Antibody Fv variants against thiamine biosynthesis protein ThiS

The starting design is an antibody Fv modelled against ThiS, a small bacterial sulfur carrier. All structures and outcomes here are computed, and none has been checked by experiment.

Target sequence: MTTITVNGEPHHSSTQPSVADLVEKILGVRIAPDGTLPDGTTLGIAVAVNSVVIPRADWGHEHLVDEDAVEIVSATQGG

Starting design: VH: EVQLQQSGAELVKPGASVKLSCTASGFTITGFLIHWVKQRPEQGLEWIGRIDAKYGLTKYDPKFQGKATITADTSSNSAYLQLSSLTSEDTAVYYCSRLRYRKLEDYWGQGTLVTVSA VL: DIQMTQSPSSLSASLGGKVTITCKASQDILGLAAWYQHKPGKGPRLLIHYGSKLQPGIPSRFSGSGSGRDYSFSISNLEPEDIATYYCLQHDDTWTFGGGTKLEIK

Predicted complex (target, then binder):
Amino acid sequence: MTTITVNGEPHHSSTQPSVADLVEKILGVRIAPDGTLPDGTTLGIAVAVNSVVIPRADWGHEHLVDEDAVEIVSATQGG
Amino acid sequence: EVQLQQSGAELVKPGASVKLSCTASGFTITGFLIHWVKQRPEQGLEWIGRIDAKYGLTKYDPKFQGKATITADTSSNSAYLQLSSLTSEDTAVYYCSRLRYRKLEDYWGQGTLVTVSA
Amino acid sequence: DIQMTQSPSSLSASLGGKVTITCKASQDILGLAAWYQHKPGKGPRLLIHYGSKLQPGIPSRFSGSGSGRDYSFSISNLEPEDIATYYCLQHDDTWTFGGGTKLEIK
Repeated sequence: MTTITVNGEPHHSSTQPSVADLVEKILGVRIAPDGTLPDGTTLGIAVAVNSVVIPRADWGHEHLVDEDAVEIVSATQGG
Repeated sequence: EVQLQQSGAELVKPGASVKLSCTASGFTITGFLIHWVKQRPEQGLEWIGRIDAKYGLTKYDPKFQGKATITADTSSNSAYLQLSSLTSEDTAVYYCSRLRYRKLEDYWGQGTLVTVSA
Repeated sequence: DIQMTQSPSSLSASLGGKVTITCKASQDILGLAAWYQHKPGKGPRLLIHYGSKLQPGIPSRFSGSGSGRDYSFSISNLEPEDIATYYCLQHDDTWTFGGGTKLEIK
């Protein structure tokens, strides 16, 4: 059982989830370990753990541990 | 001790193919992405692509689609870069690399020189 | 595709001096910028990650800063061993290297 916060709210997981596992759970969608959706596009979000952004490529290999503070942020549209 | 050991230098003819190896020790390749990078003196460093050996996933820079094929063999704990239809533009040093961003762990192989010469 | 525009392409500076190299990303890369040193006959060496974090064992005369699209890398108190080519890298999904900066010390 892993206990973390996501955008300040407590979340519990049965095992040490990867960042990819967490994103699937929070968004309710299936993704590849690198955040790719079934249609081949990428999610418009970023994920930080303890204030460090985790590269999308690493989402399937970066595992969360107790007391990690996760922030999920929407990508900013157009500049 | 983490190491990436690359295969030896290659001298090959135009139109041929070559397959380079990158063998990991001190870690299991299914736990990490393995990246391949091309280095030419006047063009600098270019990312070729990566492999996720755990999930069998590859991604390539568009410039290398059709030129490069990245594979892995988990039983030998190795990744491979195959280059096809070789031309003089493929003469370069090729590196494999593992970067684990959150842990500040950066490892590179020693590089493999490929020389394409008639 | 993310582009990394690195400036300048070459530098010449004196021992003990300071140089600054910049990279501009084509979009916000959220601090996922790294700086590498590359010397002939050796693999690239990571100096700075996450825009500003110094790798263990790298002298503090190397520094990085920046956010969003704009990143800087500096070397102070230049030493002969700093003769190398330096690259920025963005590494969110794919990797993109900047064009490199060849540093000479006169």

Numbering runs sequentially along each chain. Binder residues are marked heavy or light, and unmarked residues belong to the target. The heavy chain's CDR-H1 and CDR-H2 loops face P33, D34, A57 and H61, while CDR-H3 reaches V52, P55 and E62. The light chain covers V52 through A57. Each variant is compared with the parent, the best design so far.

The first variant combines heavy R50L and light L32Y. Heavy R50 forms a salt bridge with D34 and packs on A57, and light L32 rests on V53 and P55. The complex is predicted to be far less stable than the parent. No reliable pose emerges, so lost charge pairing and crowding by tyrosine are only possible causes.

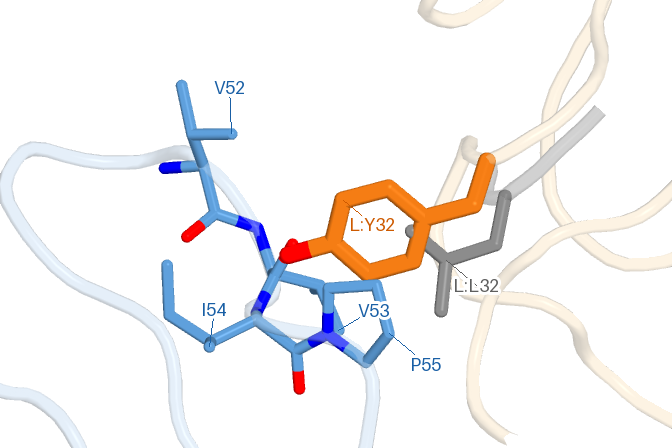
Light L32Y laid onto the parent's pose near V53 and P55, with the old side chain gray, the new one orange and target residues blue. Each close-up shows one of several predicted models, with close polar atoms joined by dashes; some don't hold up in repeat predictions, and the text doesn't count them.

Next come heavy G31Y, R50K, Y55Q and R100Y. In the parent these positions provide, respectively, a backbone hydrogen bond to H61, the D34 salt bridge, packing on P33 and a salt bridge with E62. The prediction is a large regression. Again the binder has no dependable placement, and the cause cannot be traced to one substitution.

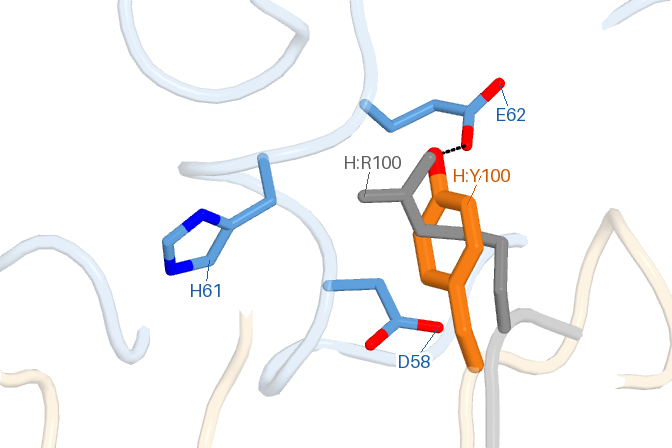
Heavy R100Y with D58, H61 and E62.

Heavy L33I and light L30F replace leucines that pack on A57 and V53, respectively. The pair is predicted to favor binding and is carried forward. Heavy I33 only grazes the target, but light F30 reaches I45, A46 and A75, and heavy Y55 gains packing and a hydrogen bond at G60. The larger ring plausibly suits that nonpolar patch, though its effect is not isolated.

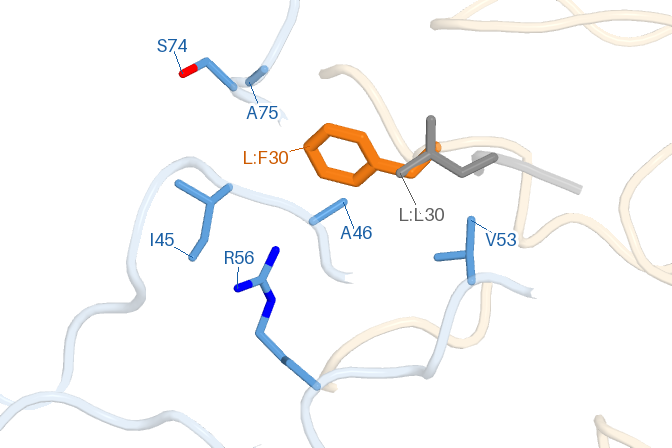
Light L30F with I45, A46, V53 and A75.

Heavy L104G changes a CDR-H3 residue with no steady target contact, and light H91I changes a CDR-L3 residue that brushes P55. The modelled complex appears more stable, and this becomes the parent. Light I91 packs on P55, while heavy G104 stays off the target and heavy Y101 loses I54. A nonpolar side chain probably suits the proline ring, although glycine could also help by altering its loop.

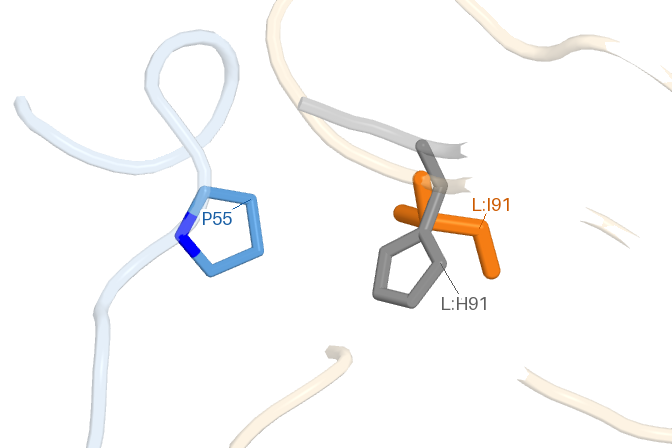
Light H91I with P55.

Heavy R102V replaces an arginine that packs on V52 and I54 and pairs with E62. Light Y50F accompanies it, at a tyrosine that packs on V52 and hydrogen-bonds to the V53 backbone. The computed result is a large step down. Both new residues still pack, but both polar links disappear, and a new salt bridge from heavy R100 to E62 apparently fails to compensate.

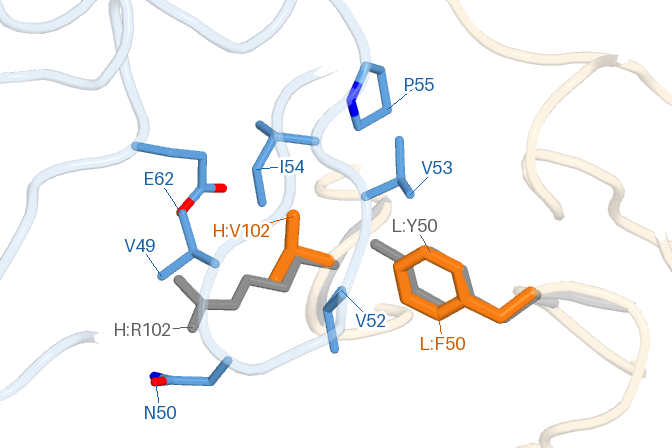
Heavy R102V and light Y50F with V52, V53, I54 and E62.

Heavy F32I and L57Y alter a residue skimming H61 and one packing on P33. They are predicted to disfavor binding. Heavy I32 remains peripheral and heavy Y57 adds packing on A32, but heavy Y55 loses G60 and heavy K59 loses a hydrogen bond to T36. The bulkier ring may unsettle its CDR-H2 neighbors.

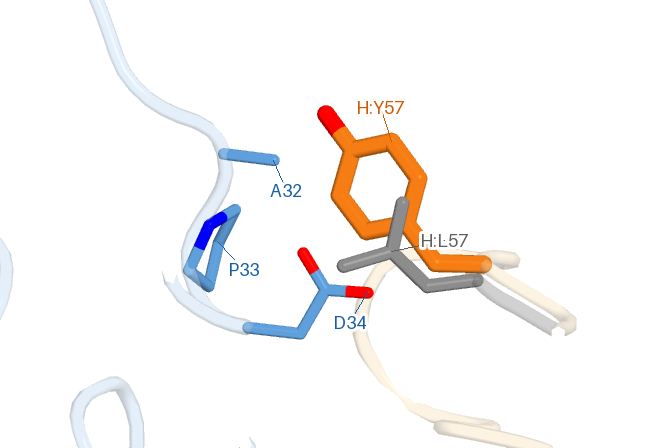
Heavy L57Y with A32, P33 and D34.

Heavy F32S and R102I are combined with light I91Y and D92Y. The first three positions touch H61 lightly, pair with E62 and pack on P55, respectively. Light D92 forms a salt bridge with R56 and hydrogen-bonds to the R56 and A57 backbone. The modelled complex appears about as stable as the parent, which is kept. Both salt bridges go, but light Y92 hydrogen-bonds to R56 and the I45 backbone, light Y91 keeps P55, and heavy Y101 packs more widely. These gains may offset the losses.

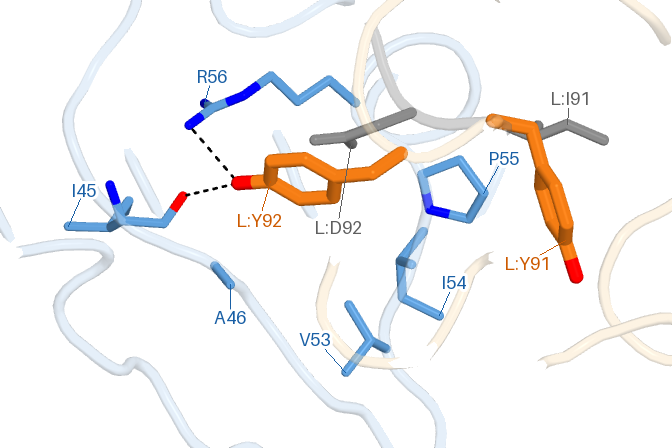
Light D92Y and I91Y with I45, P55 and R56.

Heavy L57S and R100H replace the leucine on P33 and an arginine now only skirting D58, H61 and E62. The model indicates a regression. Heavy H100 hydrogen-bonds to E62, but heavy S57 makes no steady contact. Serine is probably too small and polar to cover the proline.

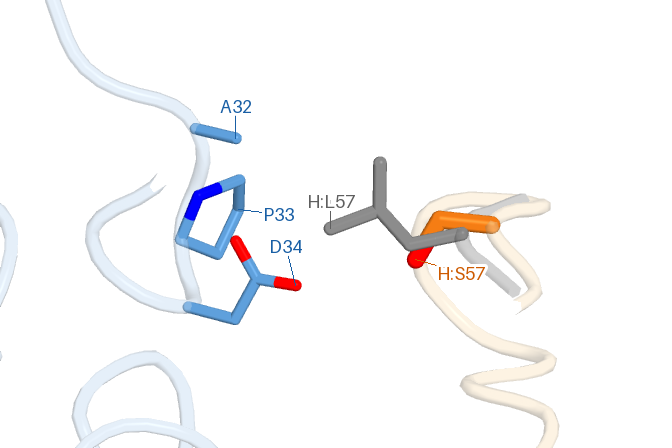
Heavy L57S with A32, P33 and D34.

Light D92T and D93Y change the aspartate paired with R56 and its neighbor, which packs on R56 but lies near the like-charged D34. Predicted binding is strongly disfavored. Light Y93 still packs on R56, while light T92 keeps only a backbone hydrogen bond. Any relief of repulsion seems outweighed by the weaker hold on R56.

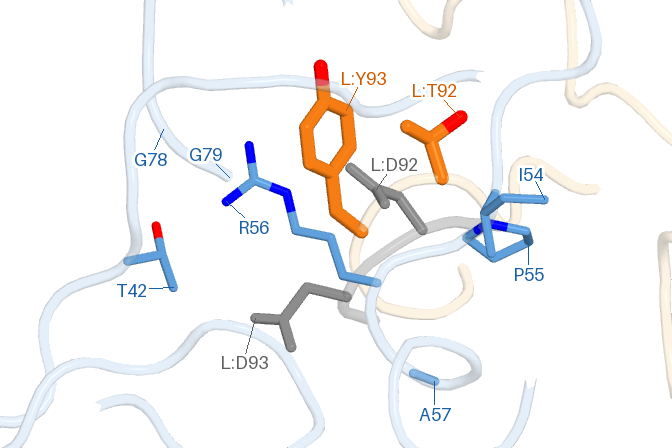
Light D92T and D93Y with P55, R56 and A57.

Heavy L57P and L99N replace leucines that pack on P33 and graze D58. The complex is predicted to be much less stable. Neither new residue makes steady contact, heavy Y55 shifts from G60 to H61, and heavy Y101 loses P55. Proline may distort CDR-H2, or asparagine may disturb CDR-H3.

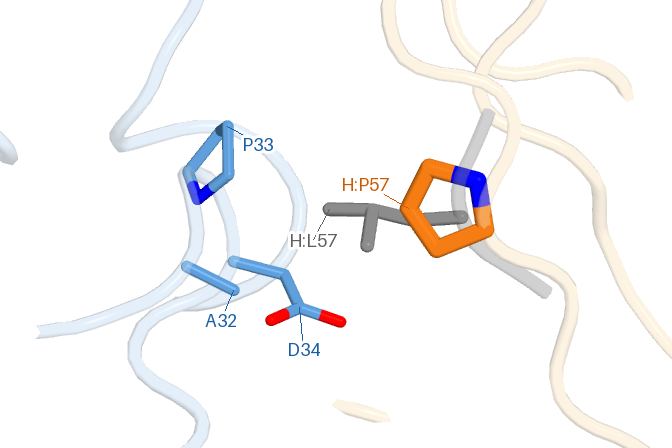
Heavy L57P with A32, P33 and D34.

Heavy D52R replaces an aspartate that packs against and hydrogen-bonds to H61, and heavy L99D changes the leucine near D58. The predicted outcome is a large regression. There is no trustworthy pose to inspect. Arginine may be too long for the space beside H61, and the new aspartate could repel D58.

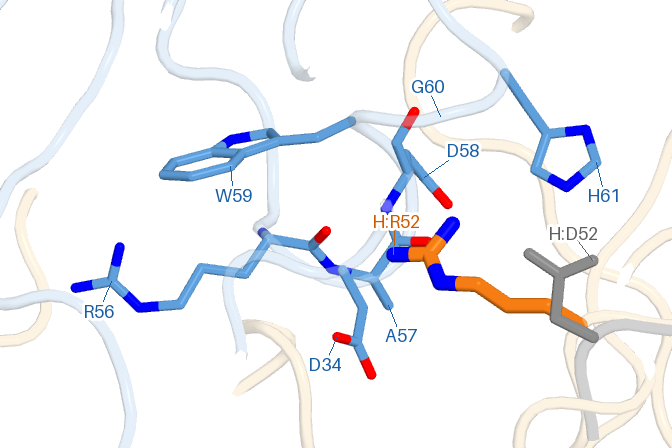
Heavy D52R laid onto the parent's pose near D34, A57 and H61.

Heavy I33Y and light D92M change a residue now packing on H61 and the partner of R56. In the model they strongly disfavor binding. Heavy Y33 adds packing and a hydrogen bond at A57, but heavy R50 and K54 lose packing on A57 and H61, suggesting crowding. Light M92 packs and keeps the backbone-to-backbone bonds, yet has no polar group for R56, whose salt bridge passes to light D93.

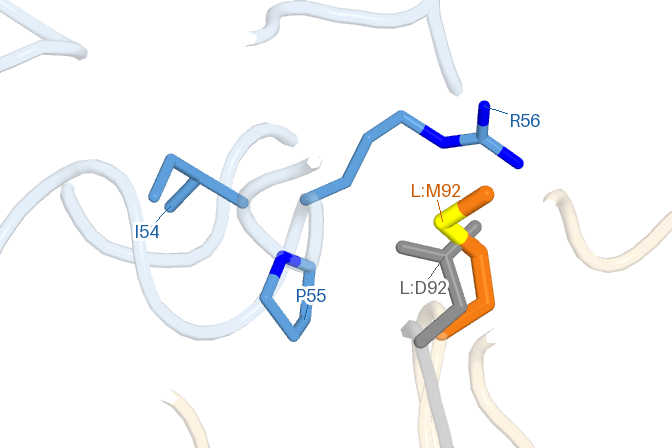
Light D92M with I54, P55 and R56.

Heavy G31L and Y55F come with light A33G and Q55L. Heavy G31 bonds to H61 through its backbone, heavy Y55 packs on P33 and G60 and hydrogen-bonds to the G60 backbone, and neither light residue makes steady contact. The computed complex appears more stable and becomes the parent. Heavy L31 keeps the backbone bond, and heavy F55 trades its hydrogen bond for packing on H61, while light F30 loses A46. Broader ring packing may help, but contacts cannot show what the light substitutions contribute.

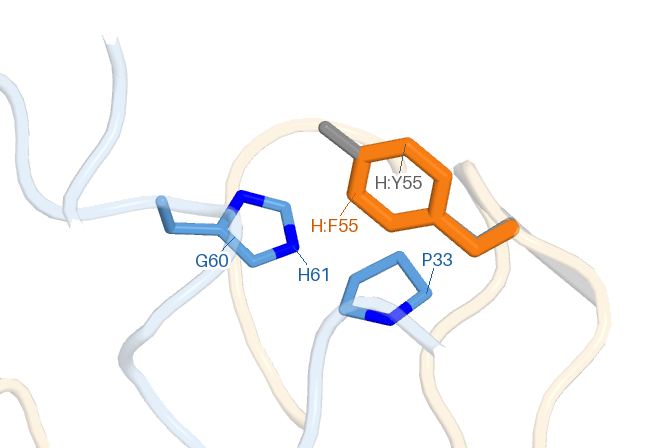
Heavy Y55F with P33, G60 and H61.

Light Q27Y, F30N, Y50W and I91T are applied together. The old residues engage Q77 and G78, A75, V52 and V53, and P55, respectively. The prediction is a step down from the parent. Light W50 preserves both packing and the hydrogen bond to V53, but light Y27 loses contact, and light N30 and T91 only brush the target. Smaller polar residues likely cover these nonpolar spots poorly.

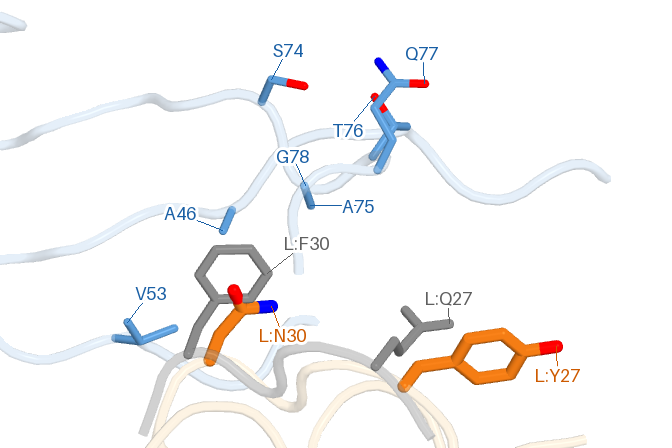
Light F30N and Q27Y with A75, Q77 and G78.

Heavy F32Y, I33Q and R50N join light F30V. The heavy positions graze H61, pack on H61 and pair with D34, respectively, and light F30 rests on A75. The set is predicted to disfavor binding. Heavy Q33 moves to A57, and heavy R100 and Y101 gain polar links to D58. However, heavy N50 loses the target and light V30 merely skims V53, so lost reach and charge probably outweigh the gains.

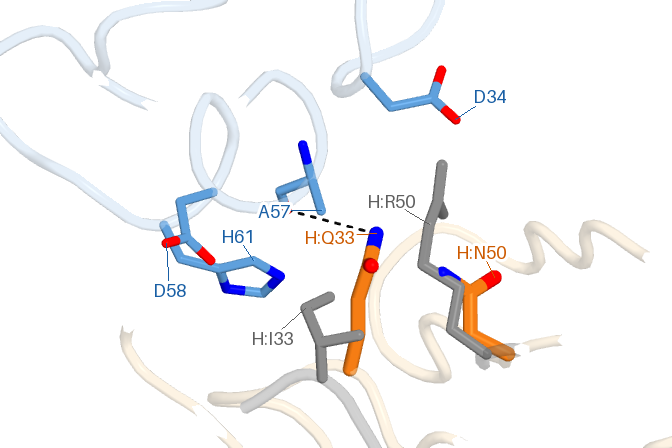
Heavy I33Q and R50N with D34, A57 and H61.

Heavy K54N, F55M and L99N accompany light D92K. Heavy K54 packs on H61, heavy F55 spans P33, G60 and H61, heavy L99 grazes D58, and light D92 pairs with R56. The modelled complex appears far less stable. Heavy N54 loses contact, heavy M55 retains only P33, and light K92 keeps just a backbone bond. Thinner packing and a positive charge beside R56 are both plausible causes.

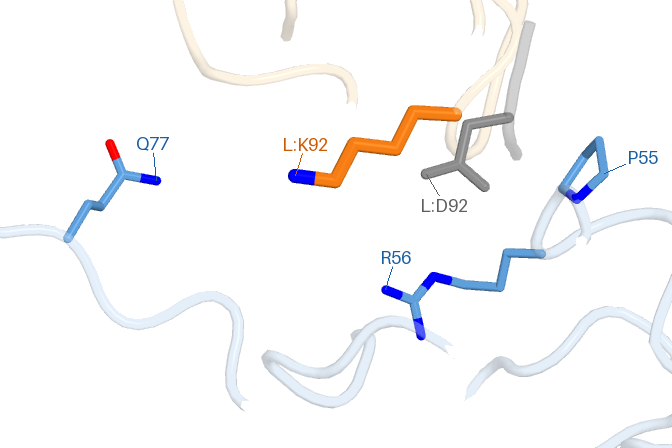
Light D92K with P55, R56 and Q77.

Heavy D52E and R100S change the hydrogen-bond partner of H61 and the arginine loosely near D58, H61 and E62. The computed result is a large regression. Heavy E52 packs on P33 and D34 instead of H61, heavy K54 and F55 also lose H61, and heavy S100 stays marginal. Even with charge conserved, the longer side chain seems to disrupt the cluster around the histidine.

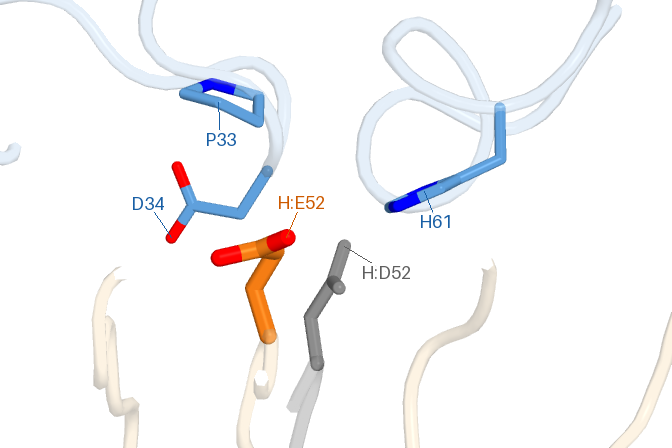
Heavy D52E with P33, D34 and H61.

The best design carries heavy G31L, L33I, Y55F and L104G with light L30F, A33G, Q55L and H91I. It has a confidently modelled interface and is predicted to bind far better than the start.

Final design: VH: EVQLQQSGAELVKPGASVKLSCTASGFTITLFIIHWVKQRPEQGLEWIGRIDAKFGLTKYDPKFQGKATITADTSSNSAYLQLSSLTSEDTAVYYCSRLRYRKGEDYWGQGTLVTVSA VL: DIQMTQSPSSLSASLGGKVTITCKASQDIFGLGAWYQHKPGKGPRLLIHYGSKLLPGIPSRFSGSGSGRDYSFSISNLEPEDIATYYCLQIDDTWTFGGGTKLEIK

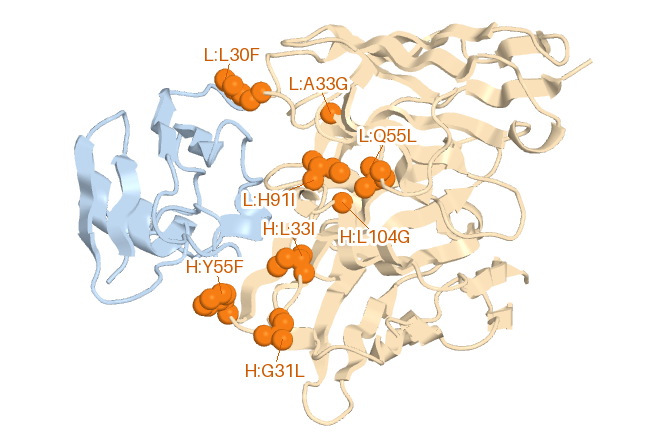
The final complex, with the target pale blue, the binder pale orange and side chains that differ from the start as orange spheres.

Because substitutions always came in groups, preferences at single positions are inferences. The predictions favor surrounding H61 with a short aspartate at heavy 52, isoleucine at heavy 33, lysine at heavy 54 and phenylalanine at heavy 55. They favor leucine at heavy 57 over P33, arginine at heavy 50 for D34, and arginine at heavy 102 for E62, although isoleucine there is tolerated in one combination.

On the light chain, they favor phenylalanine at 30 for A75, nonpolar packing on P55 from 32 and 91, and an aromatic hydrogen-bond donor at 50 for V52 and V53. R56 is best met by aspartate at light 92, with a hydrogen-bonding tyrosine a possible alternative. The predictions argue against lengthening heavy 52, crowding heavy 33 or 57, making heavy 57 or 99 polar, shrinking light 30, or placing threonine, methionine or lysine at light 92.